The target is a transposase IS200-like domain-containing protein from the FCB group of bacteria, shown here as what may be a single domain: MSTYTQFLYQLVFGSKDHSAFLSSKNREILFAYIAGILKNKSCHSYIVGGAVNHIHIITHIHPTICPAYLNKDIKEATHAMICRERSLFQNFPGWQVGYSGFTYHISSKQPLIKYVMNQEEHHKSVSFKDELISMLKENDIEYKEEYLFI

The starting design is a 74-residue minibinder: GRSRSPAEERARMAAMKDWFRRRKMDEKAQLFLDLLERGVDRGEITADQAEDQVEAFLERRGRNADEFRRYLRQ

The predicted pose of the binder on its target:
Amino acid sequence: MSTYTQFLYQLVFGSKDHSAFLSSKNREILFAYIAGILKNKSCHSYIVGGAVNHIHIITHIHPTICPAYLNKDIKEATHAMICRERSLFQNFPGWQVGYSGFTYHISSKQPLIKYVMNQEEHHKSVSFKDELISMLKENDIEYKEEYLFI
Amino acid sequence: GRSRSPAEERARMAAMKDWFRRRKMDEKAQLFLDLLERGVDRGEITADQAEDQVEAFLERRGRNADEFRRYLRQ
Repeated sequence: MSTYTQFLYQLVFGSKDHSAFLSSKNREILFAYIAGILKNKSCHSYIVGGAVNHIHIITHIHPTICPAYLNKDIKEATHAMICRERSLFQNFPGWQVGYSGFTYHISSKQPLIKYVMNQEEHHKSVSFKDELISMLKENDIEYKEEYLFI
Repeated sequence: GRSRSPAEERARMAAMKDWFRRRKMDEKAQLFLDLLERGVDRGEITADQAEDQVEAFLERRGRNADEFRRYLRQ
């Protein structure tokens, strides 16, 4: 018997206090590093992107991989790399505690990729906070606004 | 044992650097590989993990990683 799965996720997390720390050049290096971590864990990433203060990951998550542990491992590995590579990354305040995760039908794959590709343009007029609230509402997730920024 | 020796780790990294040199990979790619090498040197990642990282990097650029993979497996 074979196992057939399609677990399409978006994982989202930001810097502490949503503080900007990623220049456009340094951002791409971090995204590549995250894609590599996902590959090390047998998770097929479709895109890793974000903006000055947060990360969006569109990925398949292997059915043996816990999303919470995956997020924790990504945060720990990237934190270590960022702190080591001081010439590339300055003013990193650490990652905010917690993350958001959402699942999607496969038909959303291309729209999600385009959305993540357009993050810099999107955030010229929309804060990360407002983006996150919108995503939580779209997914019918209860939240307390004061916990979004701690 | 189960882990590669420091010499084997260095040889694997050297092979990746040689491939990058032969392909004349751009400044950002060289910077990324240097970053991975520092992680391997500090024991934060293995050379096998660095190899996966390079494959993912190439794929993000729309390149097939098969040539790189074959080079390292010779």

The site is mostly helical. One stretch of the target runs from Glu28 to Asn40, with Ala32, Tyr33 and Gly36 in the middle and Lys39 near the end. A second region contributes Met81 and Arg84, followed by the loop residues Glu85 and Leu88. The binder meets this surface with its second and third helices and the loop between them.

Nothing here has been tested at the bench: all structures and effects on binding are computed. Each mutant is compared with the working design, the best one so far, which at first is the starting design.

Phe32, in the binder's second helix, rests against the target's Ala32 and Tyr33. How should Phe32Tyr rank against the working design? Below it in predicted binding. The tyrosine keeps those contacts and also reaches the target's Ile29. Its hydroxyl may be costly to bury in this largely nonpolar patch.

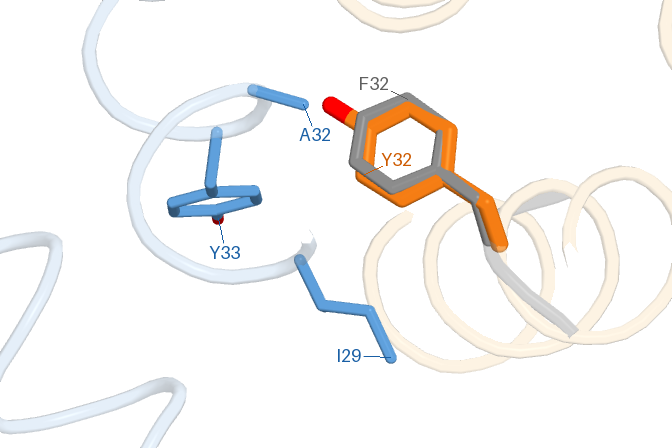
Phe32Tyr beside the target's Ile29, Ala32 and Tyr33, with the old side chain gray, the new one orange and target residues blue. Each close-up shows one of several predicted models, with close polar atoms joined by dashes; only those that persist from model to model count as bonds in the text.

Arg60, in the binder's third helix, forms a salt bridge with the target's Glu28 and lies against Phe31 and Ala32. Does Arg60Gln disrupt association? No, the prediction is essentially unchanged, and the edit is not kept. Glutamine touches the target's Ala35 instead, while the binder's Arg61 takes over Glu28 and its Phe57 meets Ala32. These neighbors probably make up for the loss.

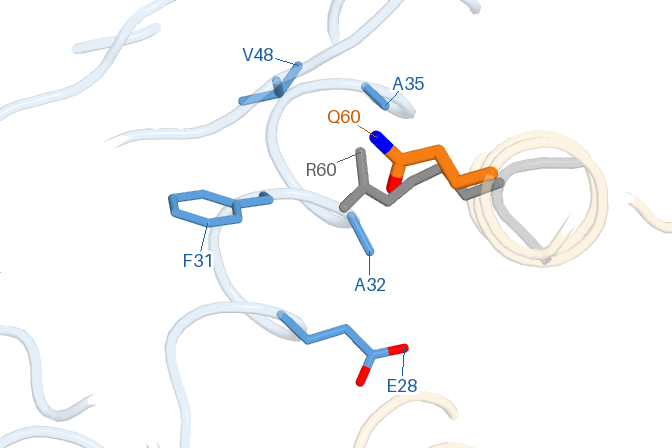
Arg60Gln with the target's Glu28, Phe31, Ala32, Ala35 and Val48.

Ile45, in the binder's connecting loop, only grazes the target's Tyr33. Is Ile45Tyr worth making? Probably not, since binding is predicted to fall. The new ring does settle against Tyr33, but the binder's Gln53 loses its hydrogen bond to that residue's backbone. The added bulk may disturb the fit around it.

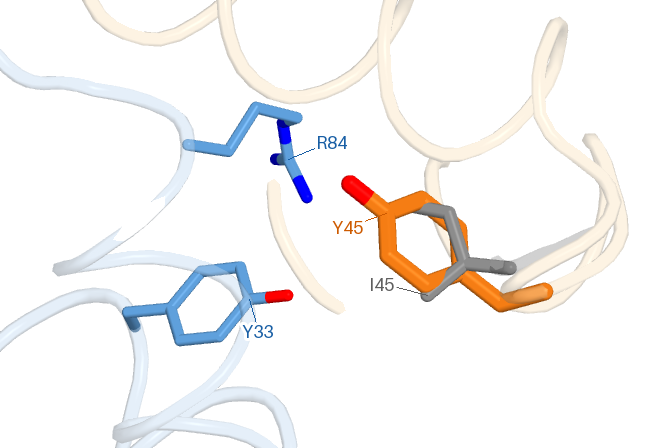
Ile45Tyr near the target's Tyr33 and Arg84.

Next door in the binder's loop, Glu44 leans on the target's Arg84 and forms a salt bridge with it. What verdict describes the predicted effect of Glu44Leu? Decline, and a steep one. The mutant cannot be placed reliably on the target. Leucine has no charge to pair with arginine, which suggests that the salt bridge matters.

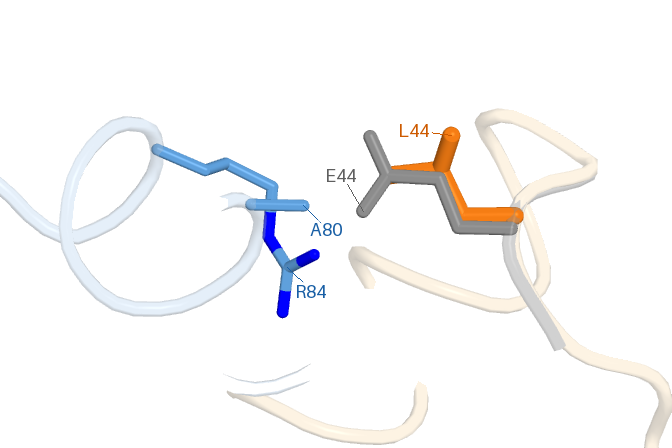
Glu44Leu, overlaid on the earlier design's pose, with the target's Ala80 and Arg84.

Arg38, in the binder's second helix, pairs with the target's Glu85 but also sits near the like charge of Arg84. Where should Arg38Lys rank? Far below the working design in predicted binding. Lysine keeps the salt bridge, and the binder gains contacts from Lys28 to the target's Glu28 and from Phe57 to Ala32. However, its Leu31 leaves Leu88, and its Leu35 loses both Tyr33 and a backbone hydrogen bond to Arg84. Arginine's longer, flatter end may hold the helix in a way that charge alone cannot.

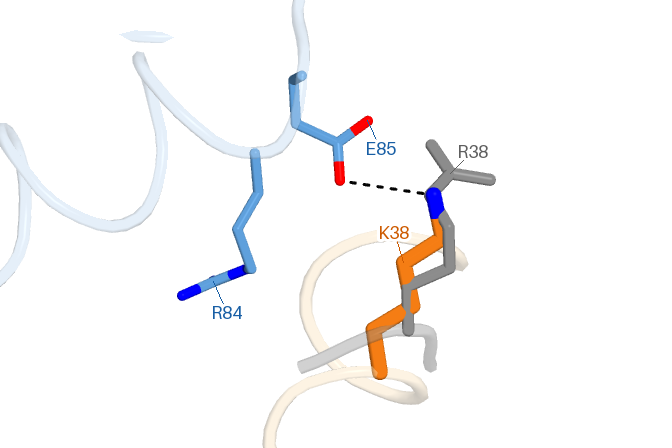
Arg38Lys with the target's Arg84 and Glu85.

Glu59, in the binder's third helix, makes a salt bridge with the target's Lys39. Does Glu59Arg disrupt association? Yes, severely, according to the prediction. No dependable bound arrangement emerges. The likely cause is that an attraction to the lysine has become a repulsion.

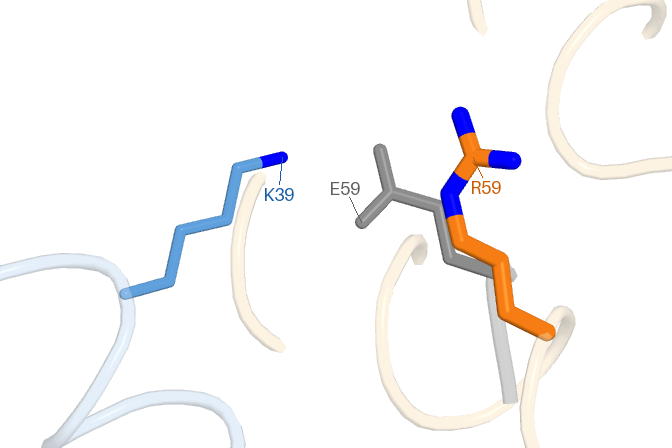
Glu59Arg beside the target's Lys39.

The binder's Glu44 remains the charged partner of the target's Arg84. Is Glu44Lys worth making? Probably not: a large loss of binding is predicted. The position of the binder again becomes uncertain. Like leucine, lysine cannot supply the salt bridge, and it also sets a positive charge beside the arginine.

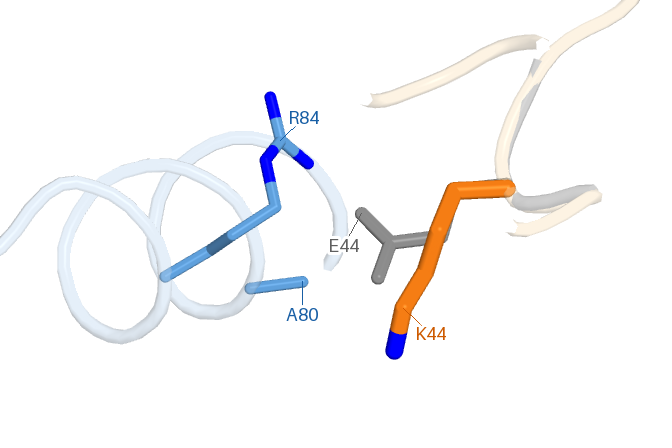
Glu44Lys, overlaid on the earlier design's pose, with the target's Ala80 and Arg84.

Asp52, in the binder's third helix, touches the target's Lys39 and hydrogen-bonds to Asn40. What is the predicted consequence of Asp52Gly? Improvement, and this mutant becomes the working design. Glycine makes only faint contact with either residue, and the binder's Gln49 no longer lies snugly against Asn40. These losses do not explain a gain, especially as glycine tends to destabilize helices. Perhaps the aspartate was crowded or costly to strip of water.

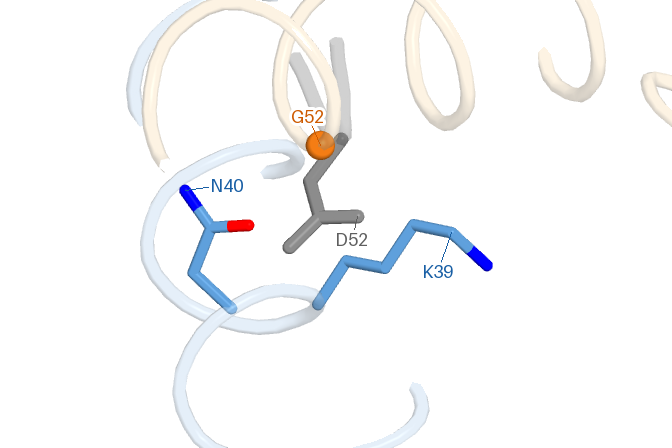
Asp52Gly with the target's Lys39 and Asn40.

The binder's Asp48, earlier in the same helix, just brushes the target's Asn40. How should Asp48Glu rank against the working design? Level with it in predicted binding, so aspartate stays. Glutamate finds no lasting partner on the target. An edit that preserves charge at the fringe of the site probably changes little.

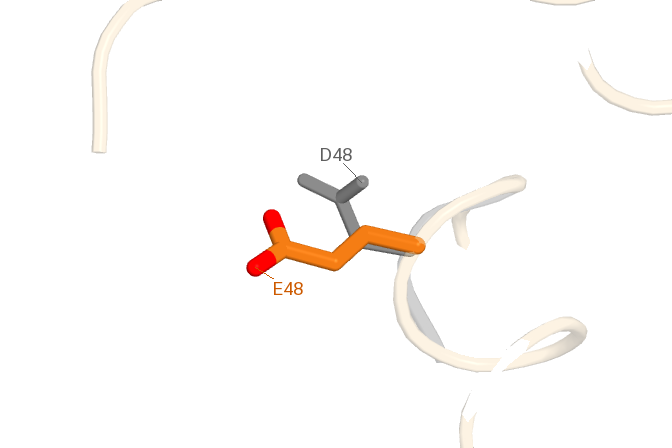
Asp48Glu, with no target residue close enough to be drawn.

With Gly52 in place, the binder's Glu44 still forms its salt bridge to the target's Arg84. Does Glu44Leu disrupt association in this setting? Yes, the predicted loss is large, and once more no trustworthy complex results. The gain at position 52 does not appear to relieve the need for this charge pair.

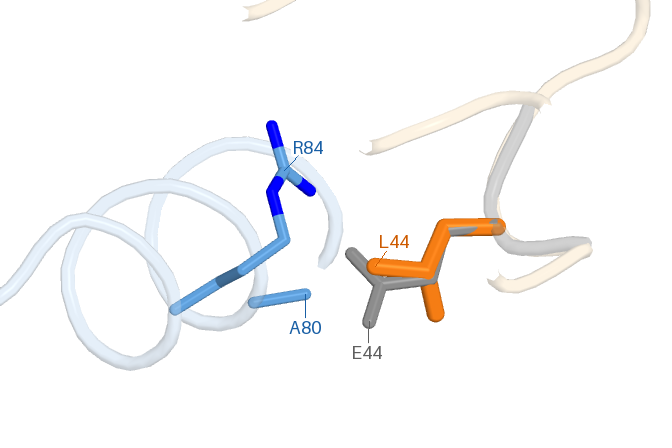
Glu44Leu in the Gly52 design, overlaid on the earlier pose, with the target's Ala80 and Arg84.

Leu35, in the binder's second helix, nestles among the target's Tyr33, Met81 and Glu85, with a backbone hydrogen bond to Arg84. Is Leu35His worth making? Probably not, as binding is expected to drop sharply. The model finds no convincing way to seat the mutant. A flat, polar ring likely suits this space between the two target regions much less well than a branched hydrocarbon.

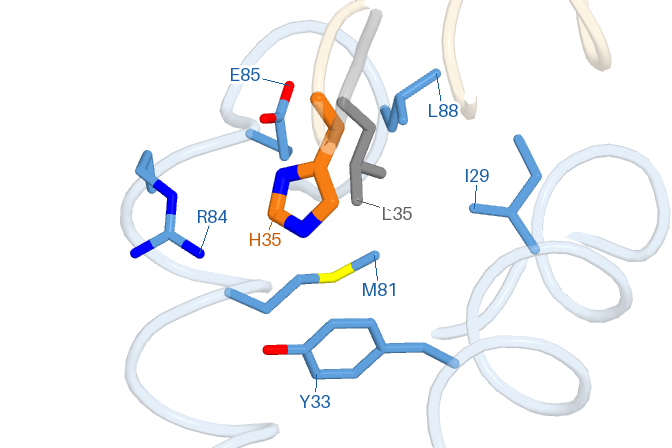
Leu35His among the target's Ile29, Tyr33, Met81, Arg84, Glu85 and Leu88.

Asp18, in the binder's first helix, has no consistent contact with the target. What verdict describes the predicted effect of Asp18Arg? Improvement, and the edit joins Gly52 in the working design. Arginine also stays clear of the target, so contacts offer no explanation. The effect could be indirect, through overall charge or arginine's greater tendency to form a helix.

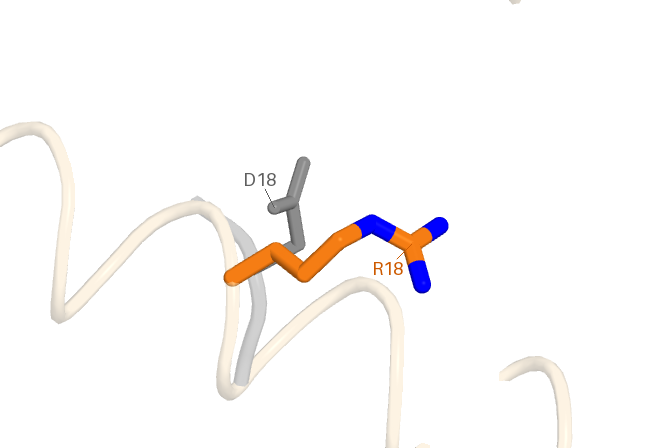
Asp18Arg, with no target residue near enough to appear.

Arg42, in the binder's second helix, lies against the target's Arg84. Where should Arg42Asp rank? About even with the working design in predicted binding, and it is not adopted. Aspartate hardly reaches Arg84, while the binder's Glu44 moves into closer contact with it. Any benefit of reversing the charge may be offset by the shorter side chain's lost contact.

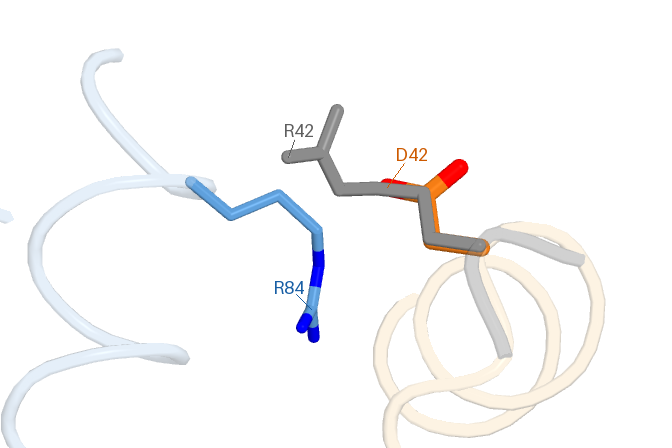
Arg42Asp beside the target's Arg84.

Gln53, in the binder's third helix, covers the target's Tyr33 and Gly36 and hydrogen-bonds to the Tyr33 backbone. Does Gln53His disrupt association? No, association is predicted to strengthen, and His53 enters the working design. Histidine retains these interactions and adds the target's Ile37, while the binder's Gln49 settles back against Asn40. A flat ring probably fits well over the surface left open by Gly36, which has no side chain.

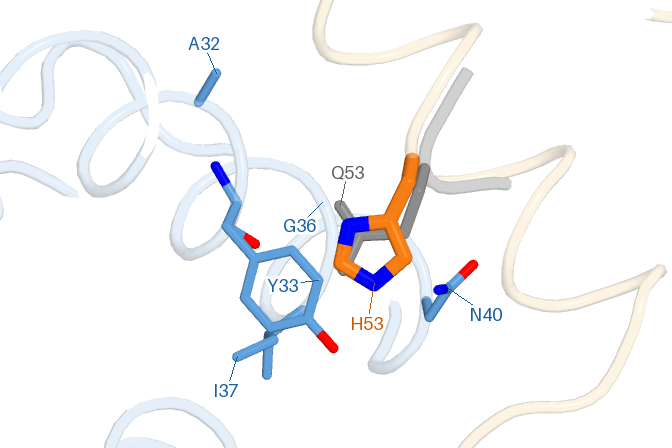
Gln53His with the target's Ala32, Tyr33, Gly36, Ile37 and Asn40.

The binder's Gln49, a helical turn away, touches the target's Asn40 and shares a backbone hydrogen bond with it. Is Gln49Glu worth making? Not for binding, where no real change is expected, so glutamine stays. Glutamate keeps the same interactions, as might be anticipated from its similar shape and a bond that uses the backbone.

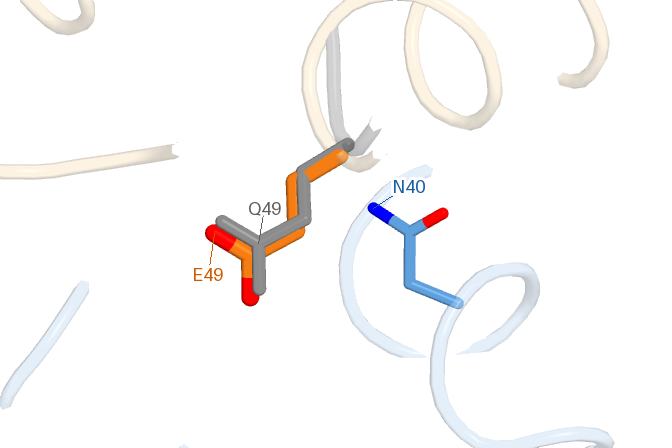
Gln49Glu beside the target's Asn40.

The binder's His53 now spans the target's Tyr33, Gly36 and Ile37 and bonds to the Tyr33 backbone. What effect is predicted for His53Phe? None, and histidine is retained. Phenylalanine covers the same residues without the hydrogen bond. Either the ring's fit matters more than that bond, or a more hydrophobic surface compensates for it.

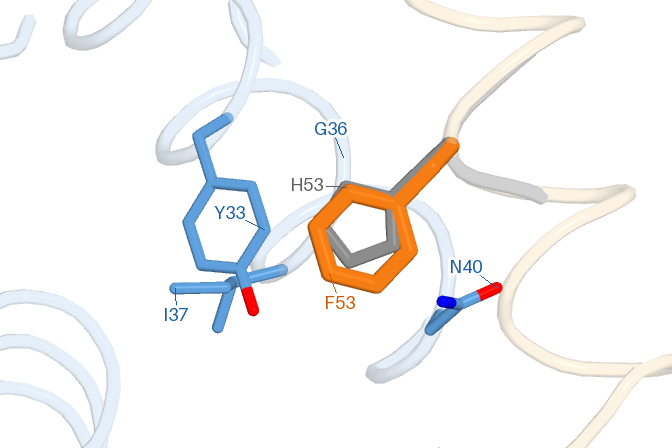
His53Phe with the target's Tyr33, Gly36, Ile37 and Asn40.

Leu36, in the binder's second helix, presses against the target's Tyr33. How should Leu36Phe rank against the working design? Far below it in predicted binding. The ring still touches Tyr33, but the binder's Phe32 loses contact with that residue, His53 loses its hydrogen bond, and Lys28 parts from the target's Ile29. The larger side chain seems to push its neighbors out of place.

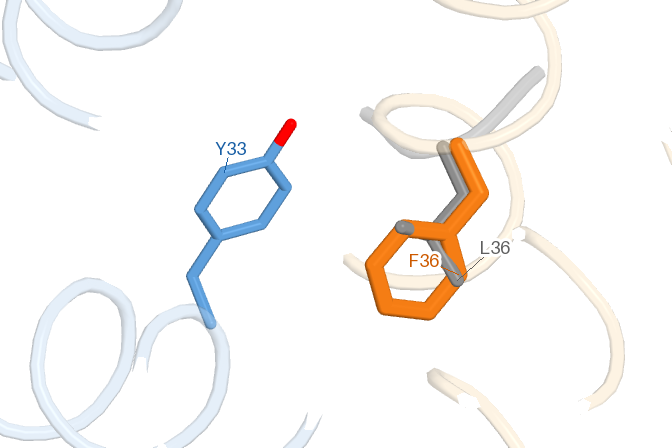
Leu36Phe against the target's Tyr33.

Lys28, also in the binder's second helix, lies along the target's Ile29. Does Lys28Glu disrupt association? Yes, a major loss is predicted. Glutamate touches the target's Lys25 instead. Farther off, the binder's Leu35 loses its backbone hydrogen bond to Arg84, Ala56 leaves Lys39, and Arg60 leaves Ala35. Poorer cover for Ile29, or repulsion from the target's Glu28, may shift the whole binder.

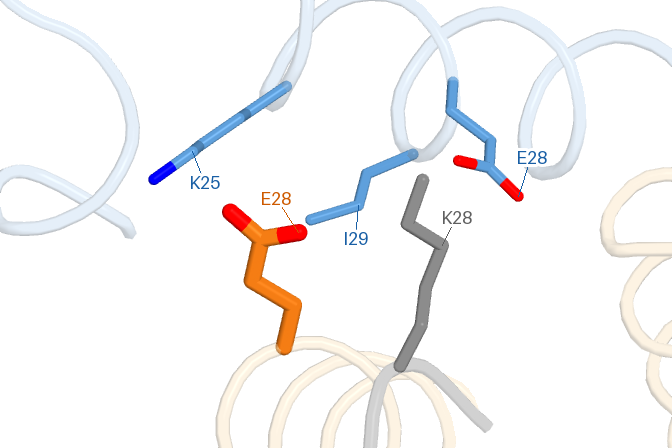
Lys28Glu with the target's Lys25, Glu28 and Ile29.

The best design overall carries Asp18Arg/Asp52Gly/Gln53His. Its predicted binding is far better than the starting design's, and its interface is modelled with confidence.

Its sequence is: GRSRSPAEERARMAAMKRWFRRRKMDEKAQLFLDLLERGVDRGEITADQAEGHVEAFLERRGRNADEFRRYLRQ

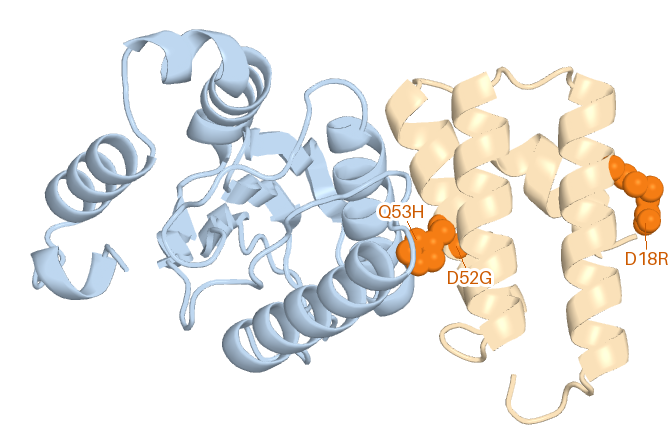
The final complex, with the target pale blue, the binder pale orange and the side chains that differ from the start as orange spheres.

The predictions favor a closely fitted nonpolar center around the target's Tyr33, supplied by the binder's Phe32, Leu35 and Leu36. They also favor a ring at binder position 53, either histidine or phenylalanine, lying over the target's Gly36 and Ile37. Around this center, the binder does best with Glu44 facing Arg84, Glu59 facing Lys39, Arg38 facing Glu85 and Lys28 lying along Ile29. Glycine at 52 and arginine at 18 are both preferred to aspartate, for reasons the contacts leave open, while binder positions 42, 48, 49 and 60 tolerate the edits tried.

The same predictions argue against more polar side chains at binder positions 32 and 35, bulkier rings at 36 and 45, removing the negative charge at 44, and reversing the charge at 28 or 59. Even lysine in place of Arg38 is disfavored, so a replacement seems to need the right shape as well as the right charge.